Engineer: The target is a cupin type-2 domain-containing protein from an unclassified Bosea. Its sequence: MRVIQPNSELEKWREGVLTSMRISAVVGSHQLCIFEQLCQPGLGAPMHAHTVEEILEVVEGQAEIRIEDEVMSVLPNQSVIVPAGSRHGFTNSGAGTLKVRATLASPVFEASYDDSEEVKRRYSPDAPP
The starting binder is an antibody Fv with a heavy chain (HC) and a light chain (LC), each numbered sequentially: VH: EVQLVESGGGLVQPGGSLRLSCAASGFTLSDYNIHWVRQAPGKGLEWVAVIYLANGNTAYADSVKGRFTISADTSKNTAYLQMNSLRAEDTAVYYCARNSRPALSRLAYWGQGTLVTVSS VL: DIQMTQSPSSLSASVGDRVTITCRASQDIKTDLAWYQQKPGKAPKLLIYSASKLKSGVPSRFSGSGSGTDFTLTISSLQPEDFATYYCQQWFTKPYTFGQGTKVEIK

A model of the two together, with the target as the first chain:
Amino acid sequence: MRVIQPNSELEKWREGVLTSMRISAVVGSHQLCIFEQLCQPGLGAPMHAHTVEEILEVVEGQAEIRIEDEVMSVLPNQSVIVPAGSRHGFTNSGAGTLKVRATLASPVFEASYDDSEEVKRRYSPDAPP
Amino acid sequence: EVQLVESGGGLVQPGGSLRLSCAASGFTLSDYNIHWVRQAPGKGLEWVAVIYLANGNTAYADSVKGRFTISADTSKNTAYLQMNSLRAEDTAVYYCARNSRPALSRLAYWGQGTLVTVSS
Amino acid sequence: DIQMTQSPSSLSASVGDRVTITCRASQDIKTDLAWYQQKPGKAPKLLIYSASKLKSGVPSRFSGSGSGTDFTLTISSLQPEDFATYYCQQWFTKPYTFGQGTKVEIK
Repeated sequence: MRVIQPNSELEKWREGVLTSMRISAVVGSHQLCIFEQLCQPGLGAPMHAHTVEEILEVVEGQAEIRIEDEVMSVLPNQSVIVPAGSRHGFTNSGAGTLKVRATLASPVFEASYDDSEEVKRRYSPDAPP
Repeated sequence: EVQLVESGGGLVQPGGSLRLSCAASGFTLSDYNIHWVRQAPGKGLEWVAVIYLANGNTAYADSVKGRFTISADTSKNTAYLQMNSLRAEDTAVYYCARNSRPALSRLAYWGQGTLVTVSS
Repeated sequence: DIQMTQSPSSLSASVGDRVTITCRASQDIKTDLAWYQQKPGKAPKLLIYSASKLKSGVPSRFSGSGSGTDFTLTISSLQPEDFATYYCQQWFTKPYTFGQGTKVEIK
């Protein structure tokens, strides 16, 4: 059994959004990845989709999460299940920093965004930084 | 090359049934969402149904809900539209279409369509 | 259901003209709008997605604009191959409704 230590490095994912990969193929996971994001007020993730199921948990703060045409306010210790292939996004609807934890049913991050033809990939051994 | 080929259209009497097929090639069907869109002769486009192959979820236009069933057989790389209790207003060319991977805000790939005529 | 109203229903124009087609949604759909071109006997072809993003391989004379409820497709210099019917489609909520179409005829 190997204990995975916290990663102190944060990636600027986009303006006002920092990402920390916790578990991925990089540390030997074969089926899942887990990452956390810190989002400034009004910021978050634009509409996108994954080919796999995602669990979004609010750890701190308050999020407005949209899945398809449904919008919900999500509070600490609450989670939503994003079906594979479903369009979704979220924004920090609170006044402080939003912390979310995401789990994907894939050892790497892959996403397609509504406003791009490119697929975004991270945390693959072959993926660009 | 991405291709979608519809088949199974034809002439059917009101109240009858027909199953349309959408054979996919050049991509793995289970990675995408498949839509059916129809067009009555001389009329505009009407969205009919979607299947989210990644999770099996489906949705339908109100005009066909309860009568049509979208499905897929991933071992054959083929999607289907089962049409029951057909009515004259179901007469149309039926297209299958694929979204961009996995963004859903556009139908980038279309088949050439198959004609369904519902007439006595 | 979200109703999509296109105008005009048809138009005639000369090669080289600037053509503008509008699409109005019955409610705010943000930028969740696509434009398609369809020629007689053919399947629709995607032109514009997310209201203003040009699909790869589509000529730059096509452009889209708008957000909320009012959207515009513009052909900056009409070509003979642009004779077609144009449709908008909203992607905000199911059912993903189309506009009723705009037929563009070359004089």

Analyst: Every structure and binding effect discussed here is computed, judged from modelled complexes and how their interfaces score; nothing is measured.

Engineer: Quick sanity check on HC Arg106Trp + LC Tyr49Arg: gain, loss, or wash?

Analyst: Loss, and a large one, by prediction. In the starting design, HC Arg106, in CDR-H3, uses its side chain to hydrogen-bond the target's backbone at Asp114 and Ser116. LC Tyr49, a framework residue, lies against target Asp115 and Glu117. Neither replacement settles into a reliable position. Trp is a poorer hydrogen-bonding partner than Arg, which may contribute, but the pair can't be split. The start remains the best design so far.

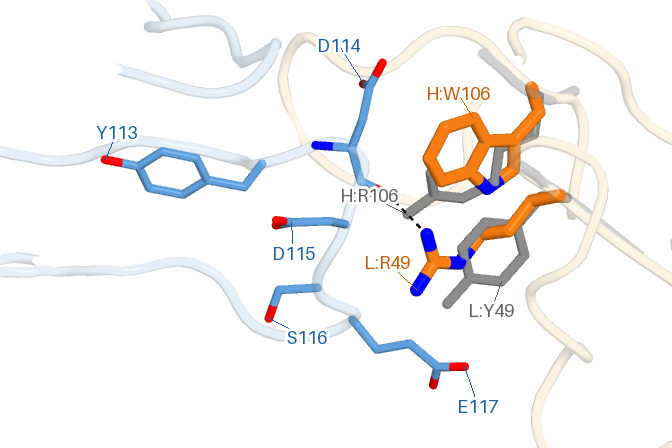
Close-up of HC Arg106Trp and LC Tyr49Arg, old side chains gray and new ones orange, with target residues Tyr113 to Glu117 in blue. Throughout, dashed lines are the polar contacts of just the one model drawn; the description keeps to bonds found in a majority of the models.

Engineer: Does the LC Lys94Tyr mutant weaken or strengthen the association of the binder with the target?

Analyst: It weakens it, by a wide margin in the predictions. LC Lys94 is in CDR-L3, where it makes only slight contact with target Glu68 and Asp69. The new Tyr has no dependable placement. A likely reason is charge: Lys is positive beside two acids, and Tyr is neutral. Lys94 stays.

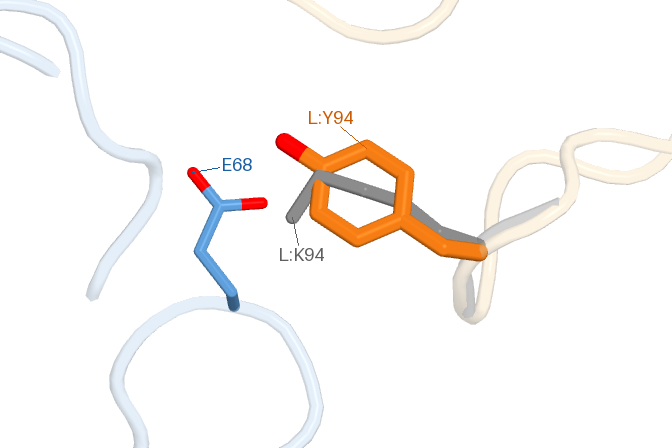
LC Lys94Tyr laid onto the earlier design's pose, with target Glu68.

Engineer: Tell me what LC Tyr49Arg + Ser50Arg does to affinity for the target.

Analyst: Lowers it, with a large predicted drop. Tyr49 packs against Asp115 and Glu117, while the side chain of Ser50, in CDR-L2, hydrogen-bonds the backbone of target Asp114. Neither Arg is placed with confidence. Positive charge might seem welcome near these acids, but perhaps two such bulky side chains don't fit here. The result belongs to the pair, and neither substitution is kept.

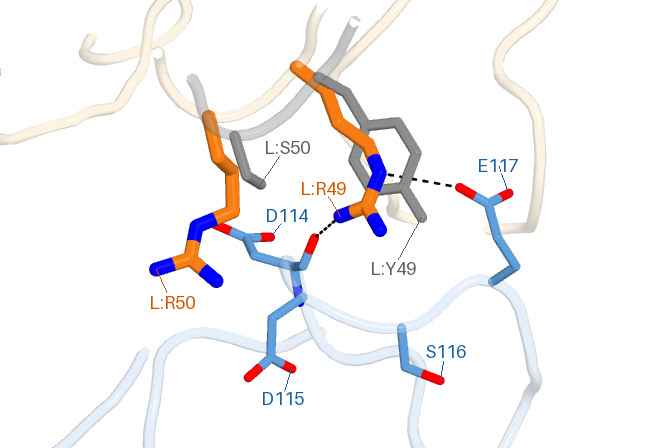
LC Tyr49Arg and Ser50Arg, with target Asp114, Asp115, Ser116 and Glu117.

Engineer: Does HC Asn55Thr leave binding unchanged?

Analyst: No, predicted binding goes down, clearly though not drastically. HC Asn55 is in CDR-H2, and its side chain hydrogen-bonds the backbone of target Ala84. Thr has no trustworthy position in the model. It can still hydrogen-bond, but it is shorter and lacks the amide, which may be what matters. Asn55 stays.

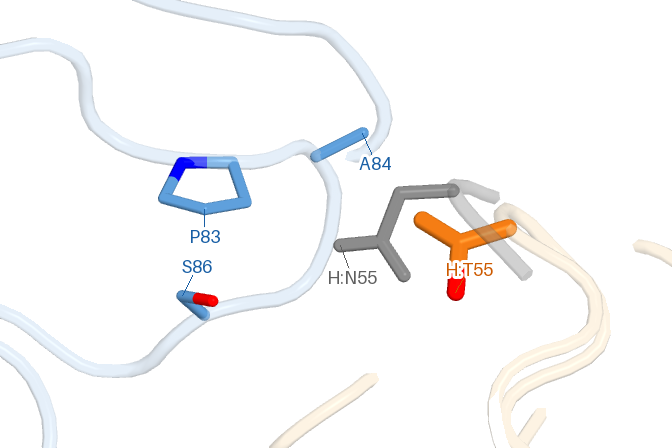
HC Asn55Thr, with target Pro83, Ala84 and Ser86.

Engineer: Can you tell me whether binding gets worse or better with the HC Asn55Arg + LC Phe92Gly mutant?

Analyst: Worse, most likely, and by a lot on the computed ranking. HC Asn55 has the Ala84 bond just described. LC Phe92, in CDR-L3, packs on target Arg66 and also hydrogen-bonds it through its own backbone. In the mutant neither new residue is confidently placed. Gly has no side chain to cover Arg66, a plausible part of the loss, but Arg55 changes at the same time, so the blame can't be divided. Both originals stay.

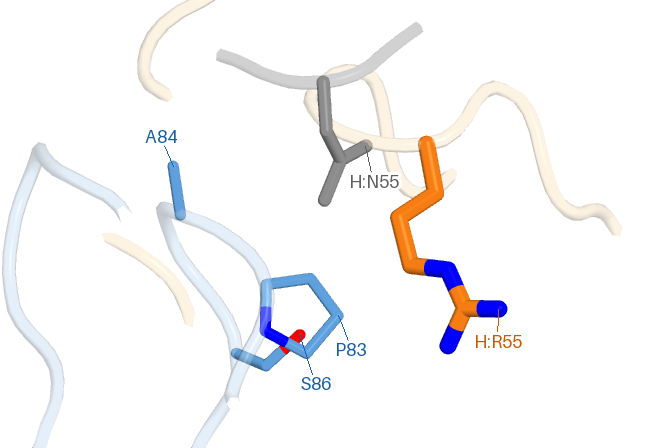
HC Asn55Arg, with target Pro83, Ala84 and Ser86.

Engineer: Quick check on LC Tyr49Phe: gain, loss, or wash?

Analyst: Wash, as modelled. Phe49 still packs on Asp115 and Glu117 and also touches Ser116. Elsewhere, HC Ala103 picks up packing on target Gly85, and HC Leu104 moves from Arg87 to Ser112 and Tyr113. Since Phe differs from Tyr only by the missing hydroxyl, the aromatic ring seems to be the part that counts. With no predicted advantage, the substitution isn't adopted.

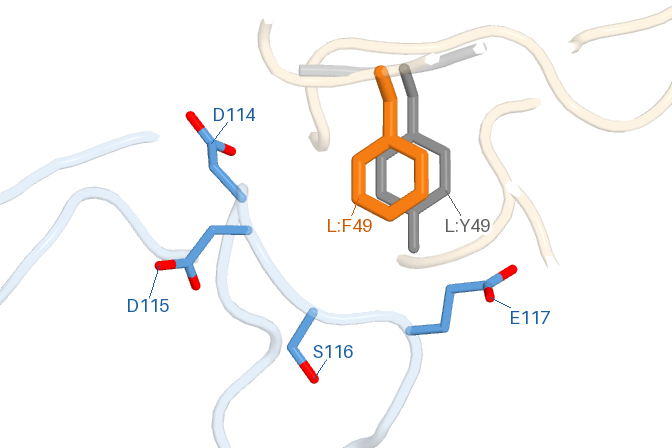
LC Tyr49Phe, with target Asp114, Asp115, Ser116 and Glu117.

Engineer: Does HC Asn55Ile weaken or strengthen the association?

Analyst: It weakens it, a plain step down in the predictions. Asn55 again gives up its side-chain hydrogen bond to the Ala84 backbone, and Ile finds no reliable pose. Ile's side chain is purely hydrocarbon and can't make such a bond, which fits the result. The best design so far is still the start.

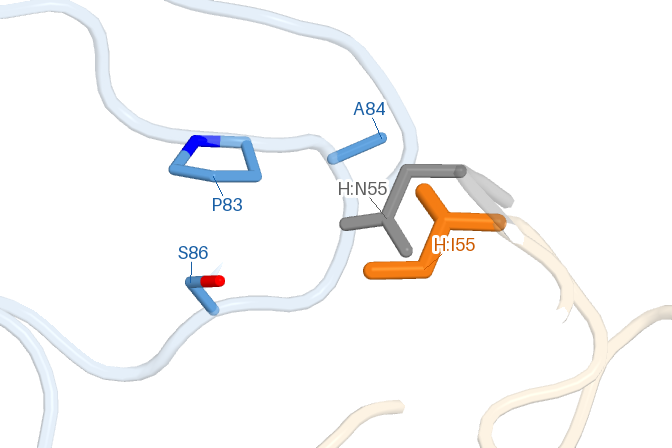
HC Asn55Ile, with target Pro83, Ala84 and Ser86.

Engineer: Tell me what LC Lys30Arg does to affinity for the target.

Analyst: Raises it, a plain predicted improvement. LC Lys30, in CDR-L1, has no steady contact with the target. Arg30 forms a salt bridge with target Glu64, despite sitting near the like-charged Arg66. Other contacts appear too: HC Ser105 hydrogen-bonds Asp114, and LC Lys94 pairs with Asp69 through both a salt bridge and a backbone hydrogen bond. The new ion pair probably helps, though the charge itself isn't new. Arg30 is carried forward in the new best design.

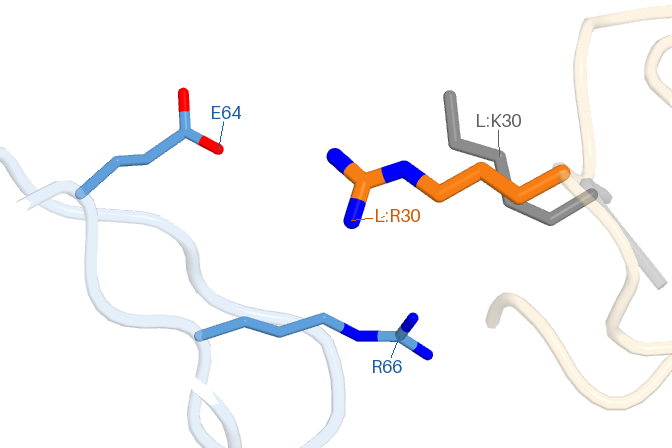
LC Lys30Arg, with target Glu64 and Arg66.

Engineer: With Arg30 in place, does LC Lys53Arg + Leu54Trp leave binding unchanged?

Analyst: No, binding goes down sharply in the predictions. Both positions are in CDR-L2. Lys53 packs on target Asp115, and Arg53 instead hydrogen-bonds that residue's backbone through its side chain. Leu54 only grazes Glu117, and so does Trp54. These contacts don't explain so large a loss, and the two changes can't be separated. Neither is kept.

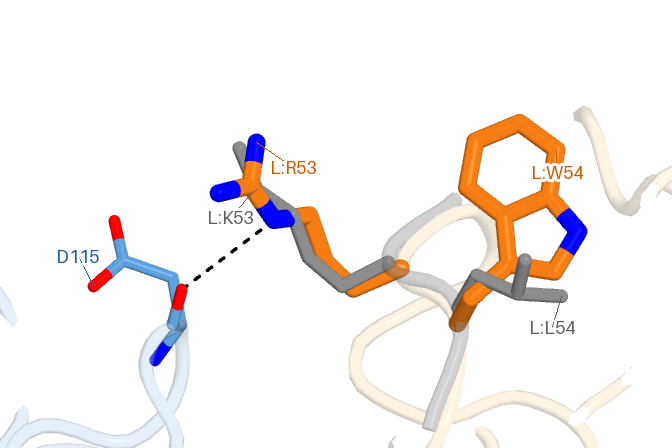
LC Lys53Arg and Leu54Trp, with target Asp115.

Engineer: Does binding get worse or better with the HC Leu104Tyr mutant?

Analyst: Worse, most likely, with a large computed penalty. HC Leu104, in CDR-H3, has only light contact with Arg87, Tyr113, Asp114 and Ser116. Tyr104 packs on Ala49 and Arg87, which looks like progress locally. But HC Tyr52 loses its hydrogen bond to Glu68, and LC Lys94 loses its salt bridge and backbone hydrogen bond to Asp69. The larger side chain may be disturbing its neighbours. Leu104 stays for now.

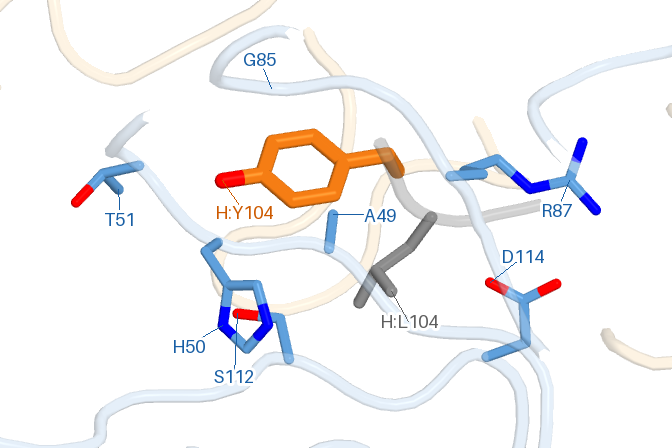
HC Leu104Tyr, with surrounding target residues including Ala49, Arg87 and Ser112.

Engineer: HC Ala103Lys: gain, loss, or wash?

Analyst: Loss, a large one in the predictions. HC Ala103, also in CDR-H3, just touches Ala49, Arg87 and Asp114. Lys103 reaches a salt bridge with Glu68 and packs on Arg87. In exchange, HC Tyr52 loses both its hydrogen bond and its packing on Glu68, and LC Lys94 loses a salt bridge to the same residue. The new Lys seems to compete for an acid that is already in use. Ala103 stays.

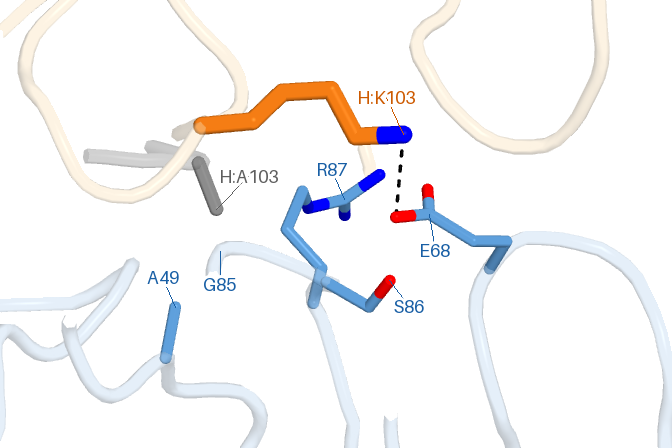
HC Ala103Lys, with target Ala49, Glu68, Gly85, Ser86 and Arg87.

Engineer: Does the HC Tyr52Trp + Leu104Thr mutant weaken or strengthen the association?

Analyst: It strengthens it, a plain gain by prediction. In CDR-H2, Trp52 keeps what Tyr52 has, a hydrogen bond to Glu68 and packing on it. In CDR-H3, Thr104 packs on Ser112, where Leu104 makes only loose contacts. LC Lys94 loses its salt bridge with Glu68. A small polar side chain may suit the polar surroundings of position 104, but the gain can't be assigned to either substitution. Both join Arg30 in the new best design.

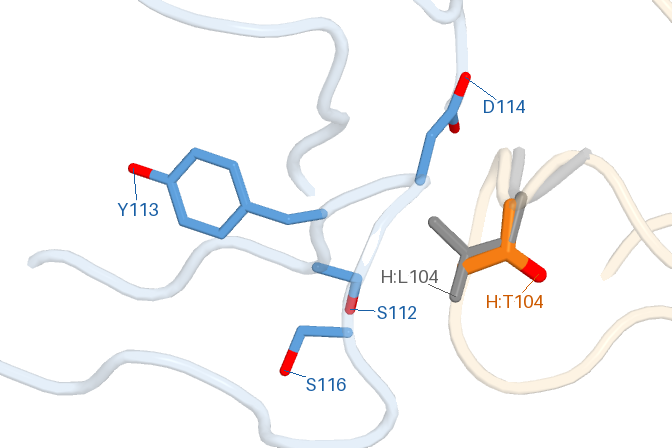
HC Leu104Thr, with target Ser112, Tyr113, Asp114 and Ser116.

Engineer: On that background, tell me what HC Asn55Asp does to affinity.

Analyst: Lowers it, and the predicted drop is large. Asn55 now packs on Pro83 as well as hydrogen-bonding the Ala84 backbone. Asp55 merely brushes Pro83, and the Ala84 bond is gone. LC Lys94 also loses its backbone hydrogen bond to Asp69 and its packing there. Asp is close to Asn in size but swaps the amide for a negative charge, so the amide itself looks important. Asn55 remains.

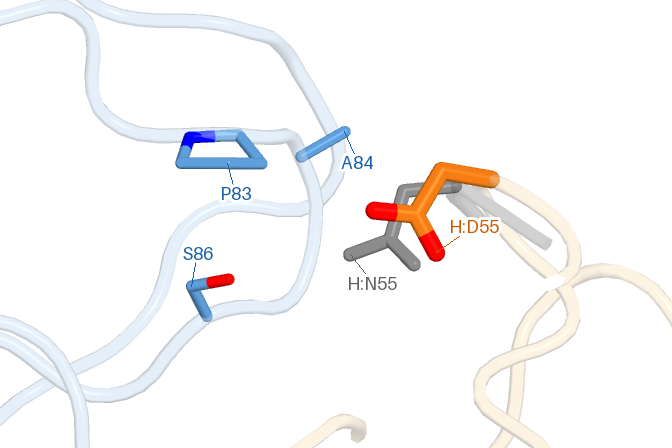
HC Asn55Asp, with target Pro83, Ala84 and Ser86.

Engineer: Does HC Asn33Arg leave binding unchanged?

Analyst: No, it goes down, far down in the predictions. HC Asn33, in CDR-H1, only skims Gly85. Arg33 gains a salt bridge with Glu68, and HC Ser105 gains a hydrogen bond to Arg87. Yet HC Trp52 loses its hydrogen bond and packing on Glu68, and HC Asn55 loses Pro83. As with Lys103, a new positive charge appears to take Glu68 from the residue at 52. Asn33 stays.

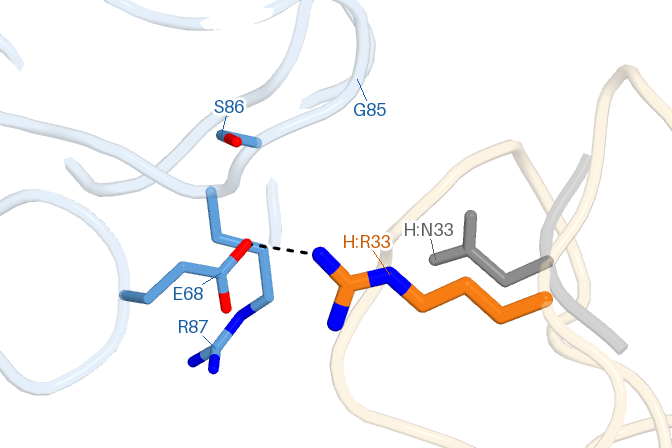
HC Asn33Arg, with target Glu68, Gly85, Ser86 and Arg87.

Engineer: Does binding get worse or better with the HC Arg101Lys + Ala103Pro mutant?

Analyst: Worse, most likely, by a plain margin in the model. In CDR-H3, Arg101 packs on Val119, with the like-charged Arg121 nearby, and Ala103 packs on Gly85 and Ser86. Lys101 makes only faint contact with Ser112 and Val119, and Pro103 does little more with Ala49 and Gly85. HC Pro102 gains packing on Ser112 and Val119, evidently not enough to compensate. The weaker packing fits the loss, but it is shared between two substitutions. Neither is kept.

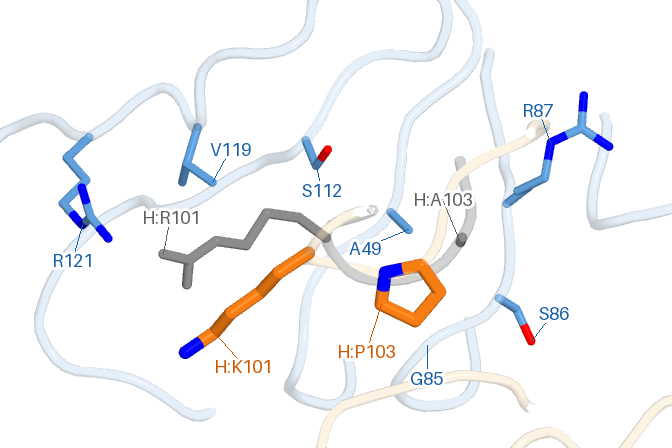
HC Arg101Lys and Ala103Pro, with nearby target residues including Gly85, Ser86 and Val119.

Engineer: HC Arg101Asn alone: gain, loss, or wash?

Analyst: Wash, by prediction. Asn101 keeps the packing on Val119 and adds a side-chain hydrogen bond to the backbone of Glu117. It also removes the positive charge near Arg121. That suggests a positive charge isn't essential at 101, provided the contacts are kept. Arg101 stays in the best design so far.

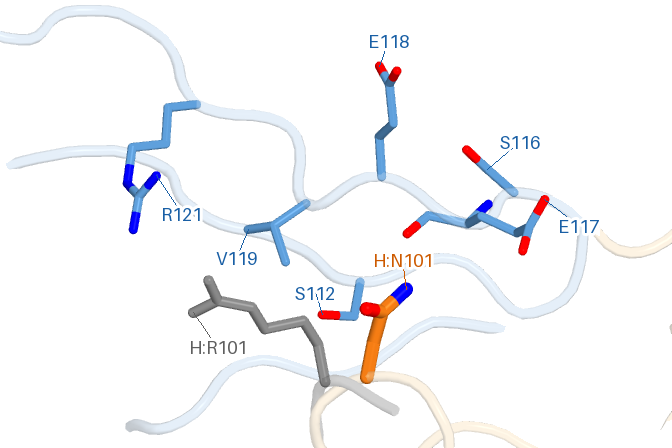
HC Arg101Asn, with nearby target residues including Glu117, Val119 and Arg121.

Engineer: Does the LC Asp32Glu mutant weaken or strengthen the association?

Analyst: It strengthens it, a plain predicted gain. LC Asp32, in CDR-L1, forms salt bridges with target Arg66 and Arg87, with the like-charged Asp114 close by. Glu32 has the same charge on a slightly longer side chain, and shows the same contacts. LC Arg30 even loses its salt bridge with Glu64. The listed contacts therefore don't show where the gain comes from. Glu32 is carried forward.

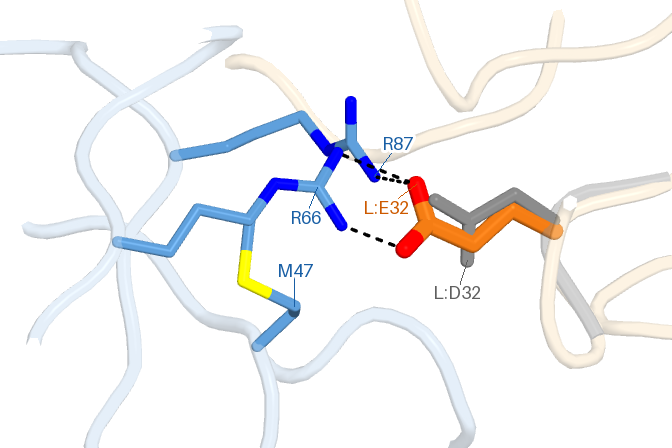
LC Asp32Glu, with target Met47, Arg66 and Arg87.

Engineer: Which design finishes on top?

Analyst: The one carrying LC Lys30Arg, HC Tyr52Trp, HC Leu104Thr and LC Asp32Glu. It is predicted to bind far better than the start, with a confidently modelled interface.

The final sequences: VH: EVQLVESGGGLVQPGGSLRLSCAASGFTLSDYNIHWVRQAPGKGLEWVAVIWLANGNTAYADSVKGRFTISADTSKNTAYLQMNSLRAEDTAVYYCARNSRPATSRLAYWGQGTLVTVSS VL: DIQMTQSPSSLSASVGDRVTITCRASQDIRTELAWYQQKPGKAPKLLIYSASKLKSGVPSRFSGSGSGTDFTLTISSLQPEDFATYYCQQWFTKPYTFGQGTKVEIK

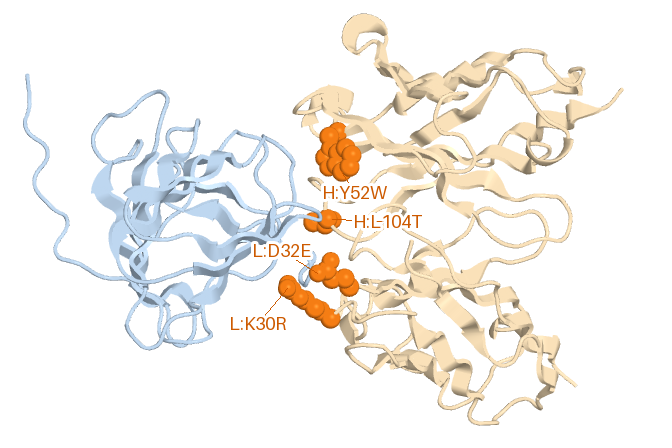
The whole final complex, target pale blue and binder pale orange, with the side chains that differ from the start as orange spheres.

Engineer: So what does this target want from a binder?

Analyst: The predictions favor matching its charges without crowding. On the light chain, an acid at 32 answers Arg66 and Arg87, with Glu favored over Asp. Lys94 suits Asp69, and Tyr there is costly. Arg is favored over Lys at 30, although its Glu64 salt bridge is absent from the final model. Position 49 wants an aromatic ring, Tyr or Phe; Arg appears there only in losing pairs. Phe92 covers Arg66, but its one replacement, Gly, is tested only alongside another change.

On the heavy chain, Asn55 is the clearest requirement. Thr, Ile and Asp each lower predicted binding on their own, and Arg does so in a pair. Position 52 wants an aromatic residue against Glu68. Trp is in the best design, but it arrives with Thr104, so neither has proven merit alone. At 104, Tyr is disfavored. Position 103 favors small Ala: Lys loses alone, Pro in a pair. Position 101 accepts Arg or Asn, while Arg106 holds the backbone at Asp114 and Ser116.

Above all, avoid adding a positive side chain that reaches for Glu68 at the expense of the residue at 52. Lys103 and Arg33 both gain that salt bridge, and both are predicted to be much worse. A new contact is worth having only if the existing ones survive it.